Biochemist: The target is the toxin CcdB from Alphaproteobacteria: MAQFDVYRVRGNVLVIDCQSDLLSDLQTRFVVPLRPTDAVIVKRLTPSFTINGQALTMVTPLARAIDIRDIEAIVTTLEAAQSEIKAALDMLISGY

The starting design is a 63-residue minibinder: SERLRELERKLSELITQLIALIIRYKAMKRKGASKEVLELFIKLIKETIQEIKETIKEIKEEQ

What is the site like?

Structural biologist: Largely hydrophobic. Target loops supply Val40, Val42, Leu45, Val59, Pro61 and Leu62, and a helical stretch adds Met91 through Ser94, followed by Gly95. The target's Arg10, Arg35 and Asp70 bring charge. All structures and binding effects here are computed, not measured.

Biochemist: Call the best design so far the parent sequence. How does a candidate with R9Y and E51D stack up against it?

Structural biologist: Roughly level in predicted binding. Neither design can be placed reliably on the target, so no contacts explain these swaps, and they are dropped.

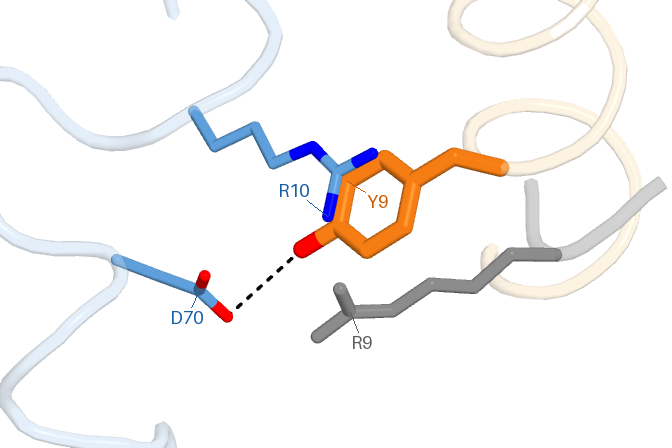
R9Y with target Arg10 and Asp70; the old side chain is gray, the new one orange and target residues blue. These views use one predicted model apiece and draw its polar contacts as dashes; the text goes by what most predictions agree on, which may be fewer bonds.

Biochemist: Does E36D improve affinity?

Structural biologist: No, predicted affinity is steady. This shortens an acidic side chain on helix 2, and the binder's placement remains uncertain. The parent sequence stays.

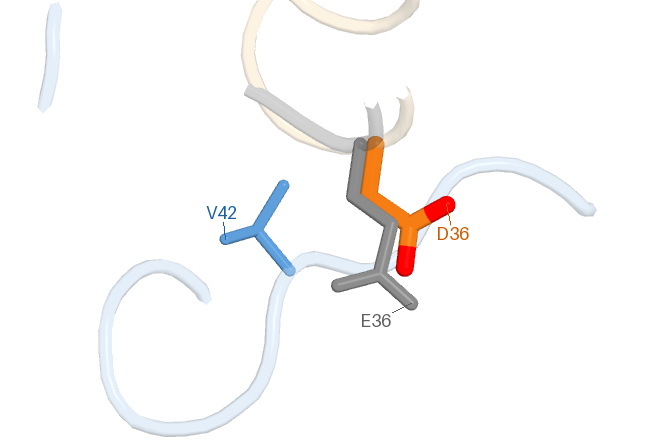
E36D with target Val42.

Biochemist: Do L21K and E47L give the target a stronger partner?

Structural biologist: No, a weaker one is predicted. Helix 1 gains a charge and helix 2 loses one, but without a dependable pose the cause is unclear.

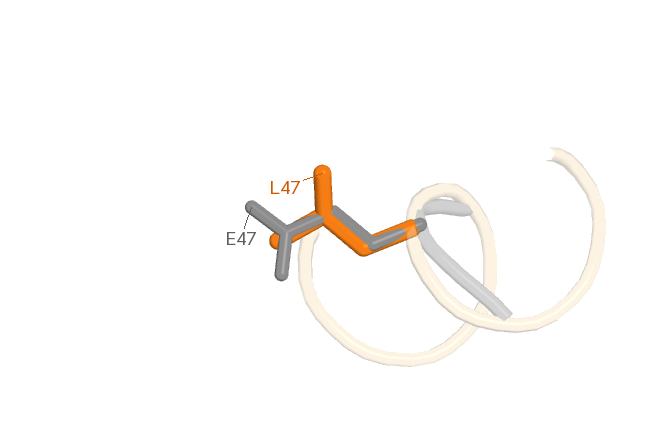
E47L, with the old binder laid onto the new pose and no target residue close enough to draw.

Biochemist: How would E6D, L21F and K43L change engagement?

Structural biologist: They weaken predicted engagement. There are still no trustworthy contacts to interpret, and the starting design remains the parent sequence.

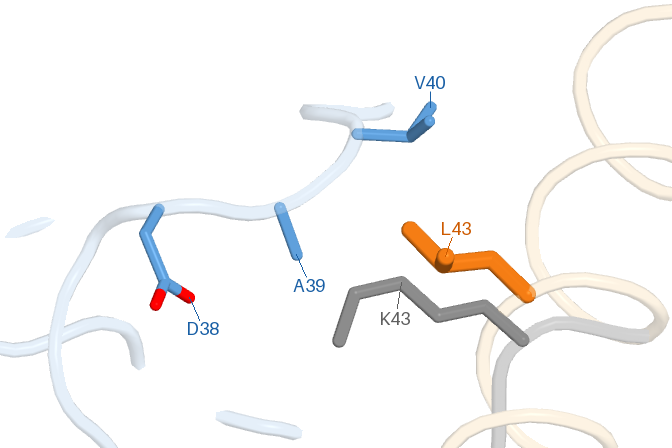
K43L with target Asp38, Ala39 and Val40.

Biochemist: Is M28F with K46A an improvement or a regression?

Structural biologist: A predicted improvement, and both swaps carry forward. The binder now takes a defined position, with its Phe28, on helix 1, against target Leu92 and Gly95. Its Ala46, on helix 2, makes no lasting contact. A rigid aromatic ring may suit that nonpolar patch better than flexible methionine, though neither swap is tested alone.

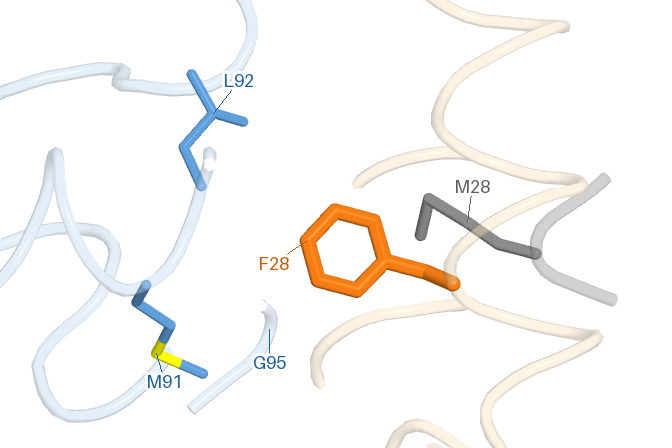
M28F with target Met91, Leu92 and Gly95.

Biochemist: Are R9W and K31S likely to hurt the interaction?

Structural biologist: No, it is expected to stay the same, so neither is kept. Binder Arg9 sits near the similarly charged target Arg10, whereas tryptophan rests against Arg10 and Gly11. Binder Ser31 gives up a faint touch on target Ser94. Binder Phe28 and Leu44 also lose target Gly95 and Leu62 respectively, while binder Arg24 gains a hydrogen bond to the target's Ala63 backbone. Gains and losses may cancel.

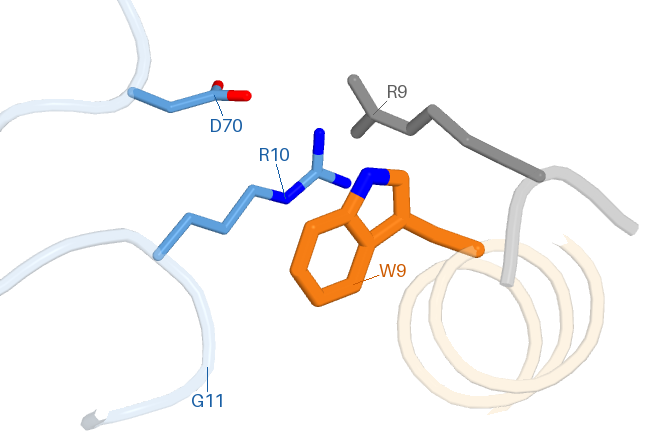
R9W with target Arg10, Gly11 and Asp70.

Biochemist: How does the candidate with L21F and L44I compare with the parent sequence?

Structural biologist: Far behind in predicted binding. Binder Leu21 and Leu44 both lie against target Pro61 and Leu62, with Leu44 also reaching target Val59. After the swaps, no reliable pose remains. Both replacements are hydrophobic, which suggests shape matters along this loop.

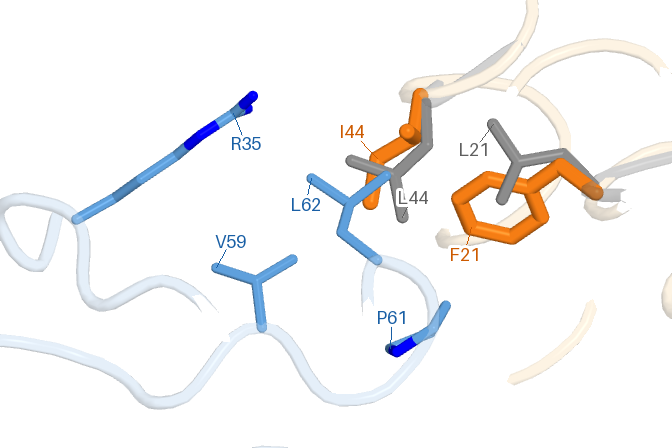
L44I and L21F laid onto the earlier design's pose, with target Arg35, Val59, Pro61 and Leu62.

Biochemist: Do L21A, F28L and K43E improve affinity?

Structural biologist: No, predicted affinity drops sharply, and the placement becomes uncertain. The first two swaps shrink the side chains covering the target's Pro61 and Leu92 patches. The third reverses a charge beside target Ala39 and Val40. Any of them could contribute.

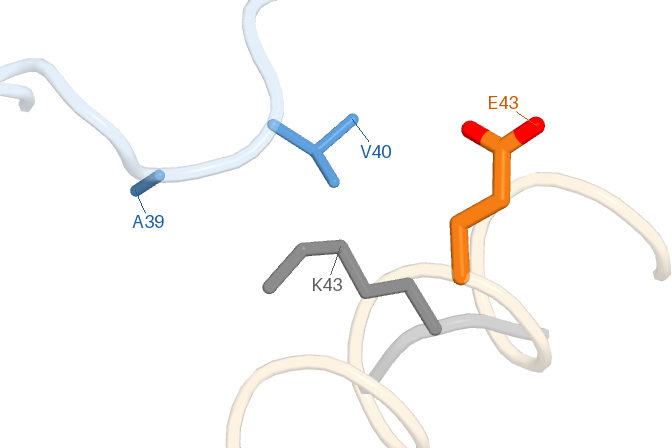
K43E with target Ala39 and Val40.

Biochemist: Would Q17F and F41M make a stronger partner?

Structural biologist: No, a much weaker one is predicted, with no settled pose. In the parent sequence, Gln17 meets target Leu62 and Phe41 meets target Pro61. Added bulk at 17 might crowd the loop, or the loss of a ring against proline might be costly.

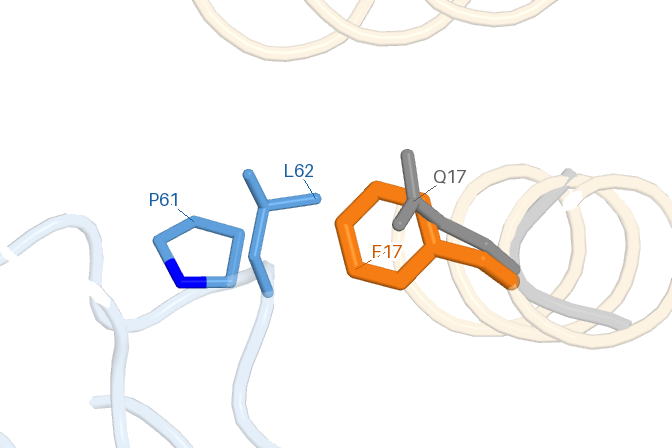
Q17F laid onto the earlier design's pose, with target Pro61 and Leu62.

Biochemist: What do R24V, F41Y and K43L do to engagement?

Structural biologist: They weaken modelled engagement and leave the pose in doubt. Binder Arg24 hydrogen-bonds to the target's Pro61 backbone and leans on its Leu92, and valine's side chain cannot make that bond. But the other swaps alter residues touching target Pro61, Ala39 and Val40, so the cause isn't isolated.

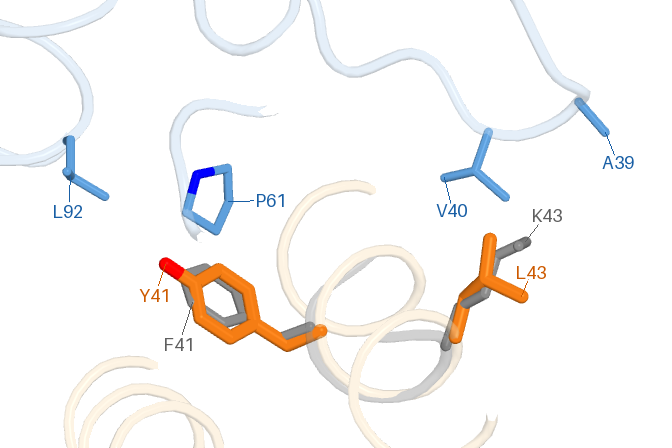
K43L and F41Y with target Ala39, Val40, Pro61 and Leu92.

Biochemist: Is I42R a step forward or back?

Structural biologist: Neither; it is predicted to perform on par, and isn't kept. Neither side chain has a stable target contact at this helix 2 position, which probably explains the tolerance.

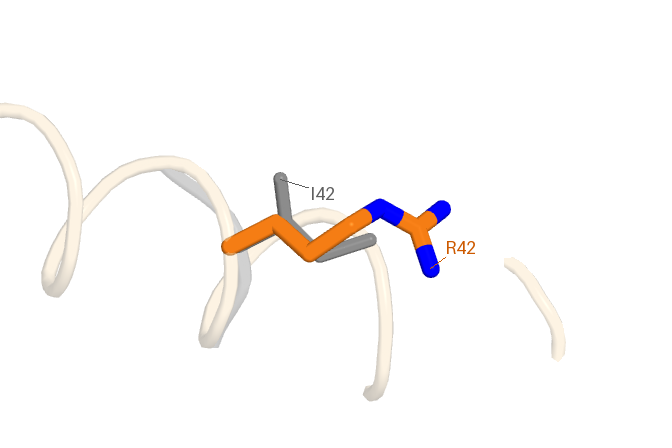
I42R, with no target residue close enough to draw.

Biochemist: Would F28Y with L44I hurt the interaction?

Structural biologist: Yes, the predicted harm is large, and the pose is no longer dependable. Tyrosine adds a hydroxyl where binder Phe28 meets target Leu92 and Gly95. Isoleucine moves the branch point of a side chain lying against target Val59, Pro61 and Leu62. Both candidates with L44I fare badly, which casts suspicion on it without proving the case.

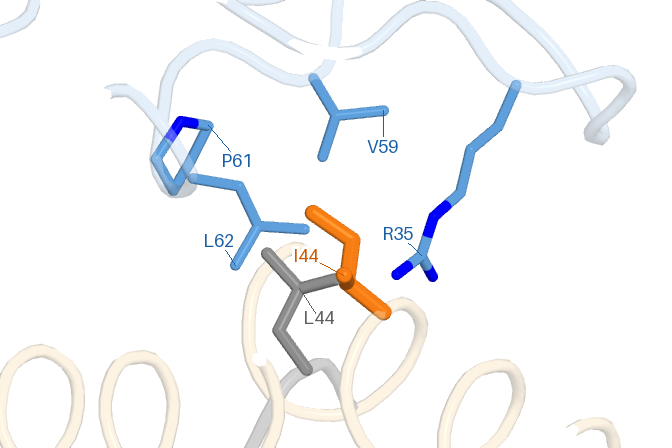
L44I with target Arg35, Val59, Pro61 and Leu62.

Biochemist: How does L21M alone stack up?

Structural biologist: Behind the parent sequence in predicted binding. Binder Leu21 touches target Pro61 and Leu62, while methionine keeps only Leu62. Leucine's branched tip seems to fit here, consistent with the losses in candidates that carry lysine, phenylalanine or alanine at this position.

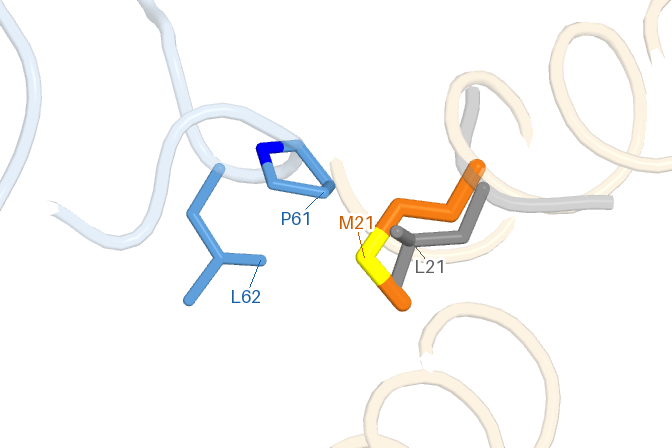
L21M with target Pro61 and Leu62.

Biochemist: Does V37A improve affinity?

Structural biologist: Yes, predicted affinity improves greatly, and the swap joins the parent sequence. Binder Val37, on helix 2, grazes target Val42, Leu45 and Met91, while alanine grazes only Val42. The gains appear elsewhere: binder Phe28 reaches target Leu45, and binder Arg24 and Lys31 hydrogen-bond to the target backbone at Ala63 and Ser94 respectively. The smaller residue plausibly lets the binder seat more snugly.

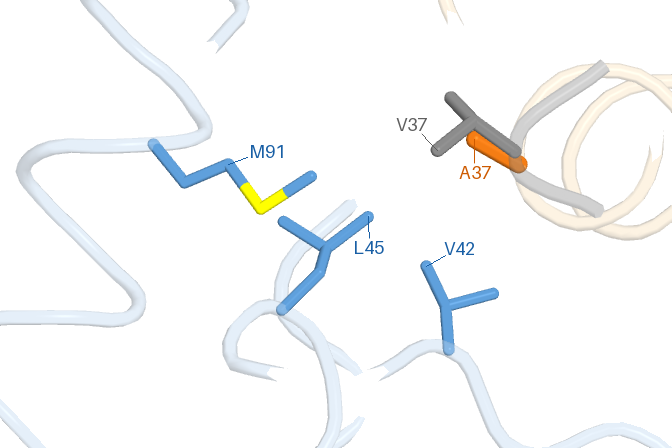
V37A with target Val42, Leu45 and Met91.

Biochemist: Do E6D and L21A give the target a stronger partner?

Structural biologist: No, a far weaker one is predicted, with no clear placement. Binder Glu6 has no persistent target contact, so the likelier cause is trimming binder Leu21 away from target Pro61 and Leu62.

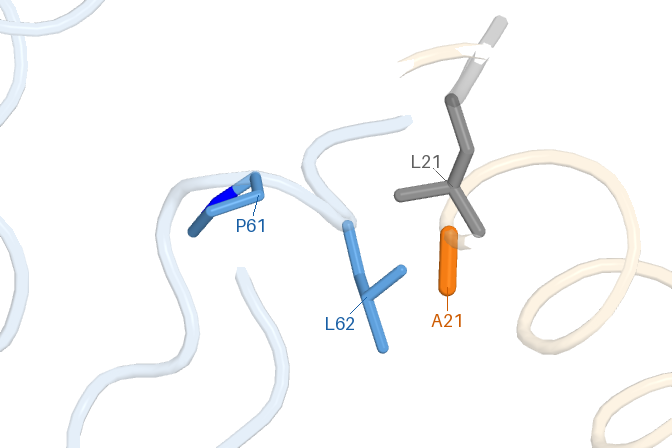
L21A with target Pro61 and Leu62.

Biochemist: How would I19K, Y25F and A27K change engagement?

Structural biologist: They strengthen predicted engagement, and all three helix 1 swaps carry forward. Positions 19 and 25 make no consistent contact before or after. Unlike alanine, binder Lys27 reaches the target, hydrogen-bonding to its Ile93 backbone and resting against its Ser94. Binder Arg24, Phe28 and Lys31 gain packing against target Ala63, Met91 and Gly95 respectively, though Lys31 loses its bond to Ser94. Lys27, with its long reach and amino group, is a plausible contributor, but it isn't tested alone.

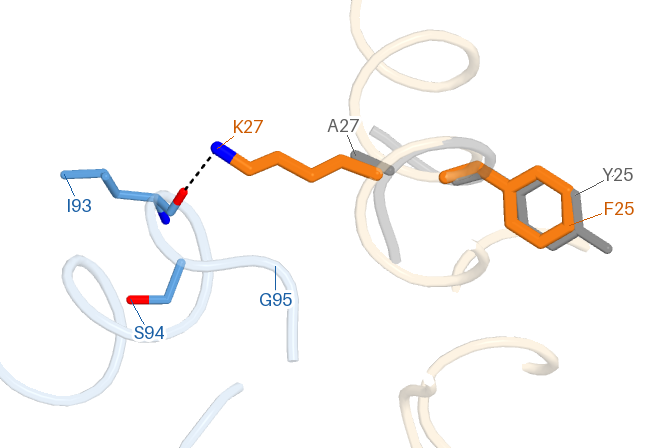
A27K and Y25F with target Ile93, Ser94 and Gly95.

Biochemist: Is the candidate with E8K, A20T and K43Y an improvement or a regression?

Structural biologist: Neither; computed binding is on par, so the parent sequence stands. Binder positions 8 and 20 hold no regular contact either way, and tyrosine loses Lys43's light touch on target Ala39 and Val40. A close approach between two acids, binder Glu13 and target Asp70, also disappears, with no net benefit.

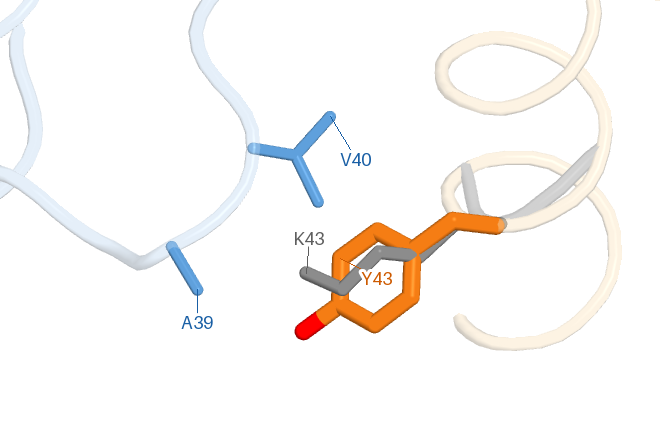
K43Y with target Ala39 and Val40.

Biochemist: Are Q17Y, A37M and L40N likely to hurt?

Structural biologist: Yes, severely by prediction, and the pose becomes unreliable. Binder Leu40 lies against target Val40, Val42 and Pro61, a nonpolar surface that probably suits asparagine poorly. Methionine adds bulk at 37, where shrinking helps, and tyrosine enlarges the residue beside target Leu62. Their effects can't be separated.

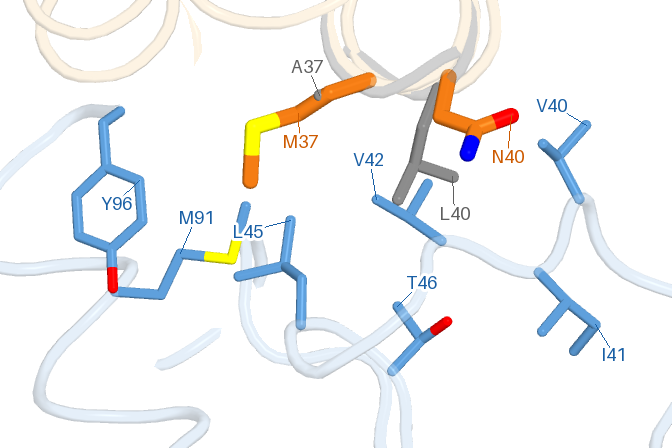
L40N and A37M laid onto the earlier design's pose, with target Val40, Val42, Leu45 and Met91 among the residues drawn.

Biochemist: Which design comes out best overall?

Structural biologist: The one carrying I19K, Y25F, A27K, M28F, V37A and K46A: SERLRELERKLSELITQLKALIIRFKKFKRKGASKEALELFIKLIAETIQEIKETIKEIKEEQ

Its predicted binding is far better than the starting design's, and its interface is modelled with confidence.

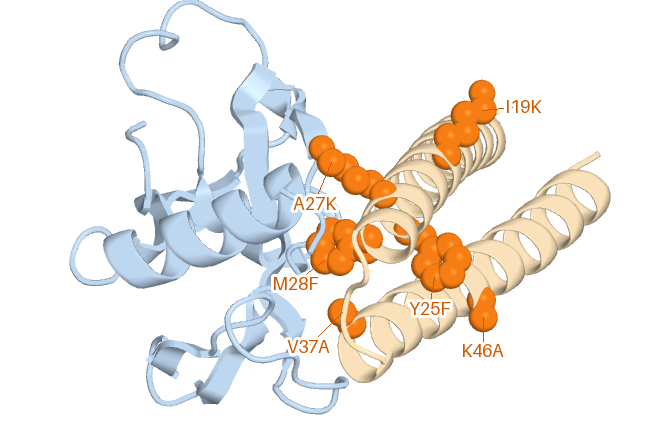
The whole final complex, with the target pale blue, the binder pale orange and side chains that differ from the start as orange spheres.

Biochemist: So what does this target want from a binder?

Structural biologist: The predictions favor closely fitted, mostly hydrophobic packing around target Pro61 and Leu62, supplied by binder Leu21, Leu40, Phe41 and Leu44, with Gln17 alongside. They also favor designs with Phe28 against target Leu45, Met91, Leu92 and Gly95, and a small alanine at binder position 37.

Around that core, the favored design uses long, basic side chains: Arg24 and Lys27 hydrogen-bond to the target backbone, and Lys31 rests on target Gly95. Binder Arg9, Glu13 and Glu47 form salt bridges with target Asp70, Arg10 and Arg35 respectively, though their individual value is untested.

The predictions argue against replacing binder Leu21, even with methionine, or enlarging Ala37. With less certainty, because those swaps come in groups, they also discourage disturbing binder Gln17, Arg24, Phe28, Leu40, Phe41 or Leu44, even with chemically similar residues.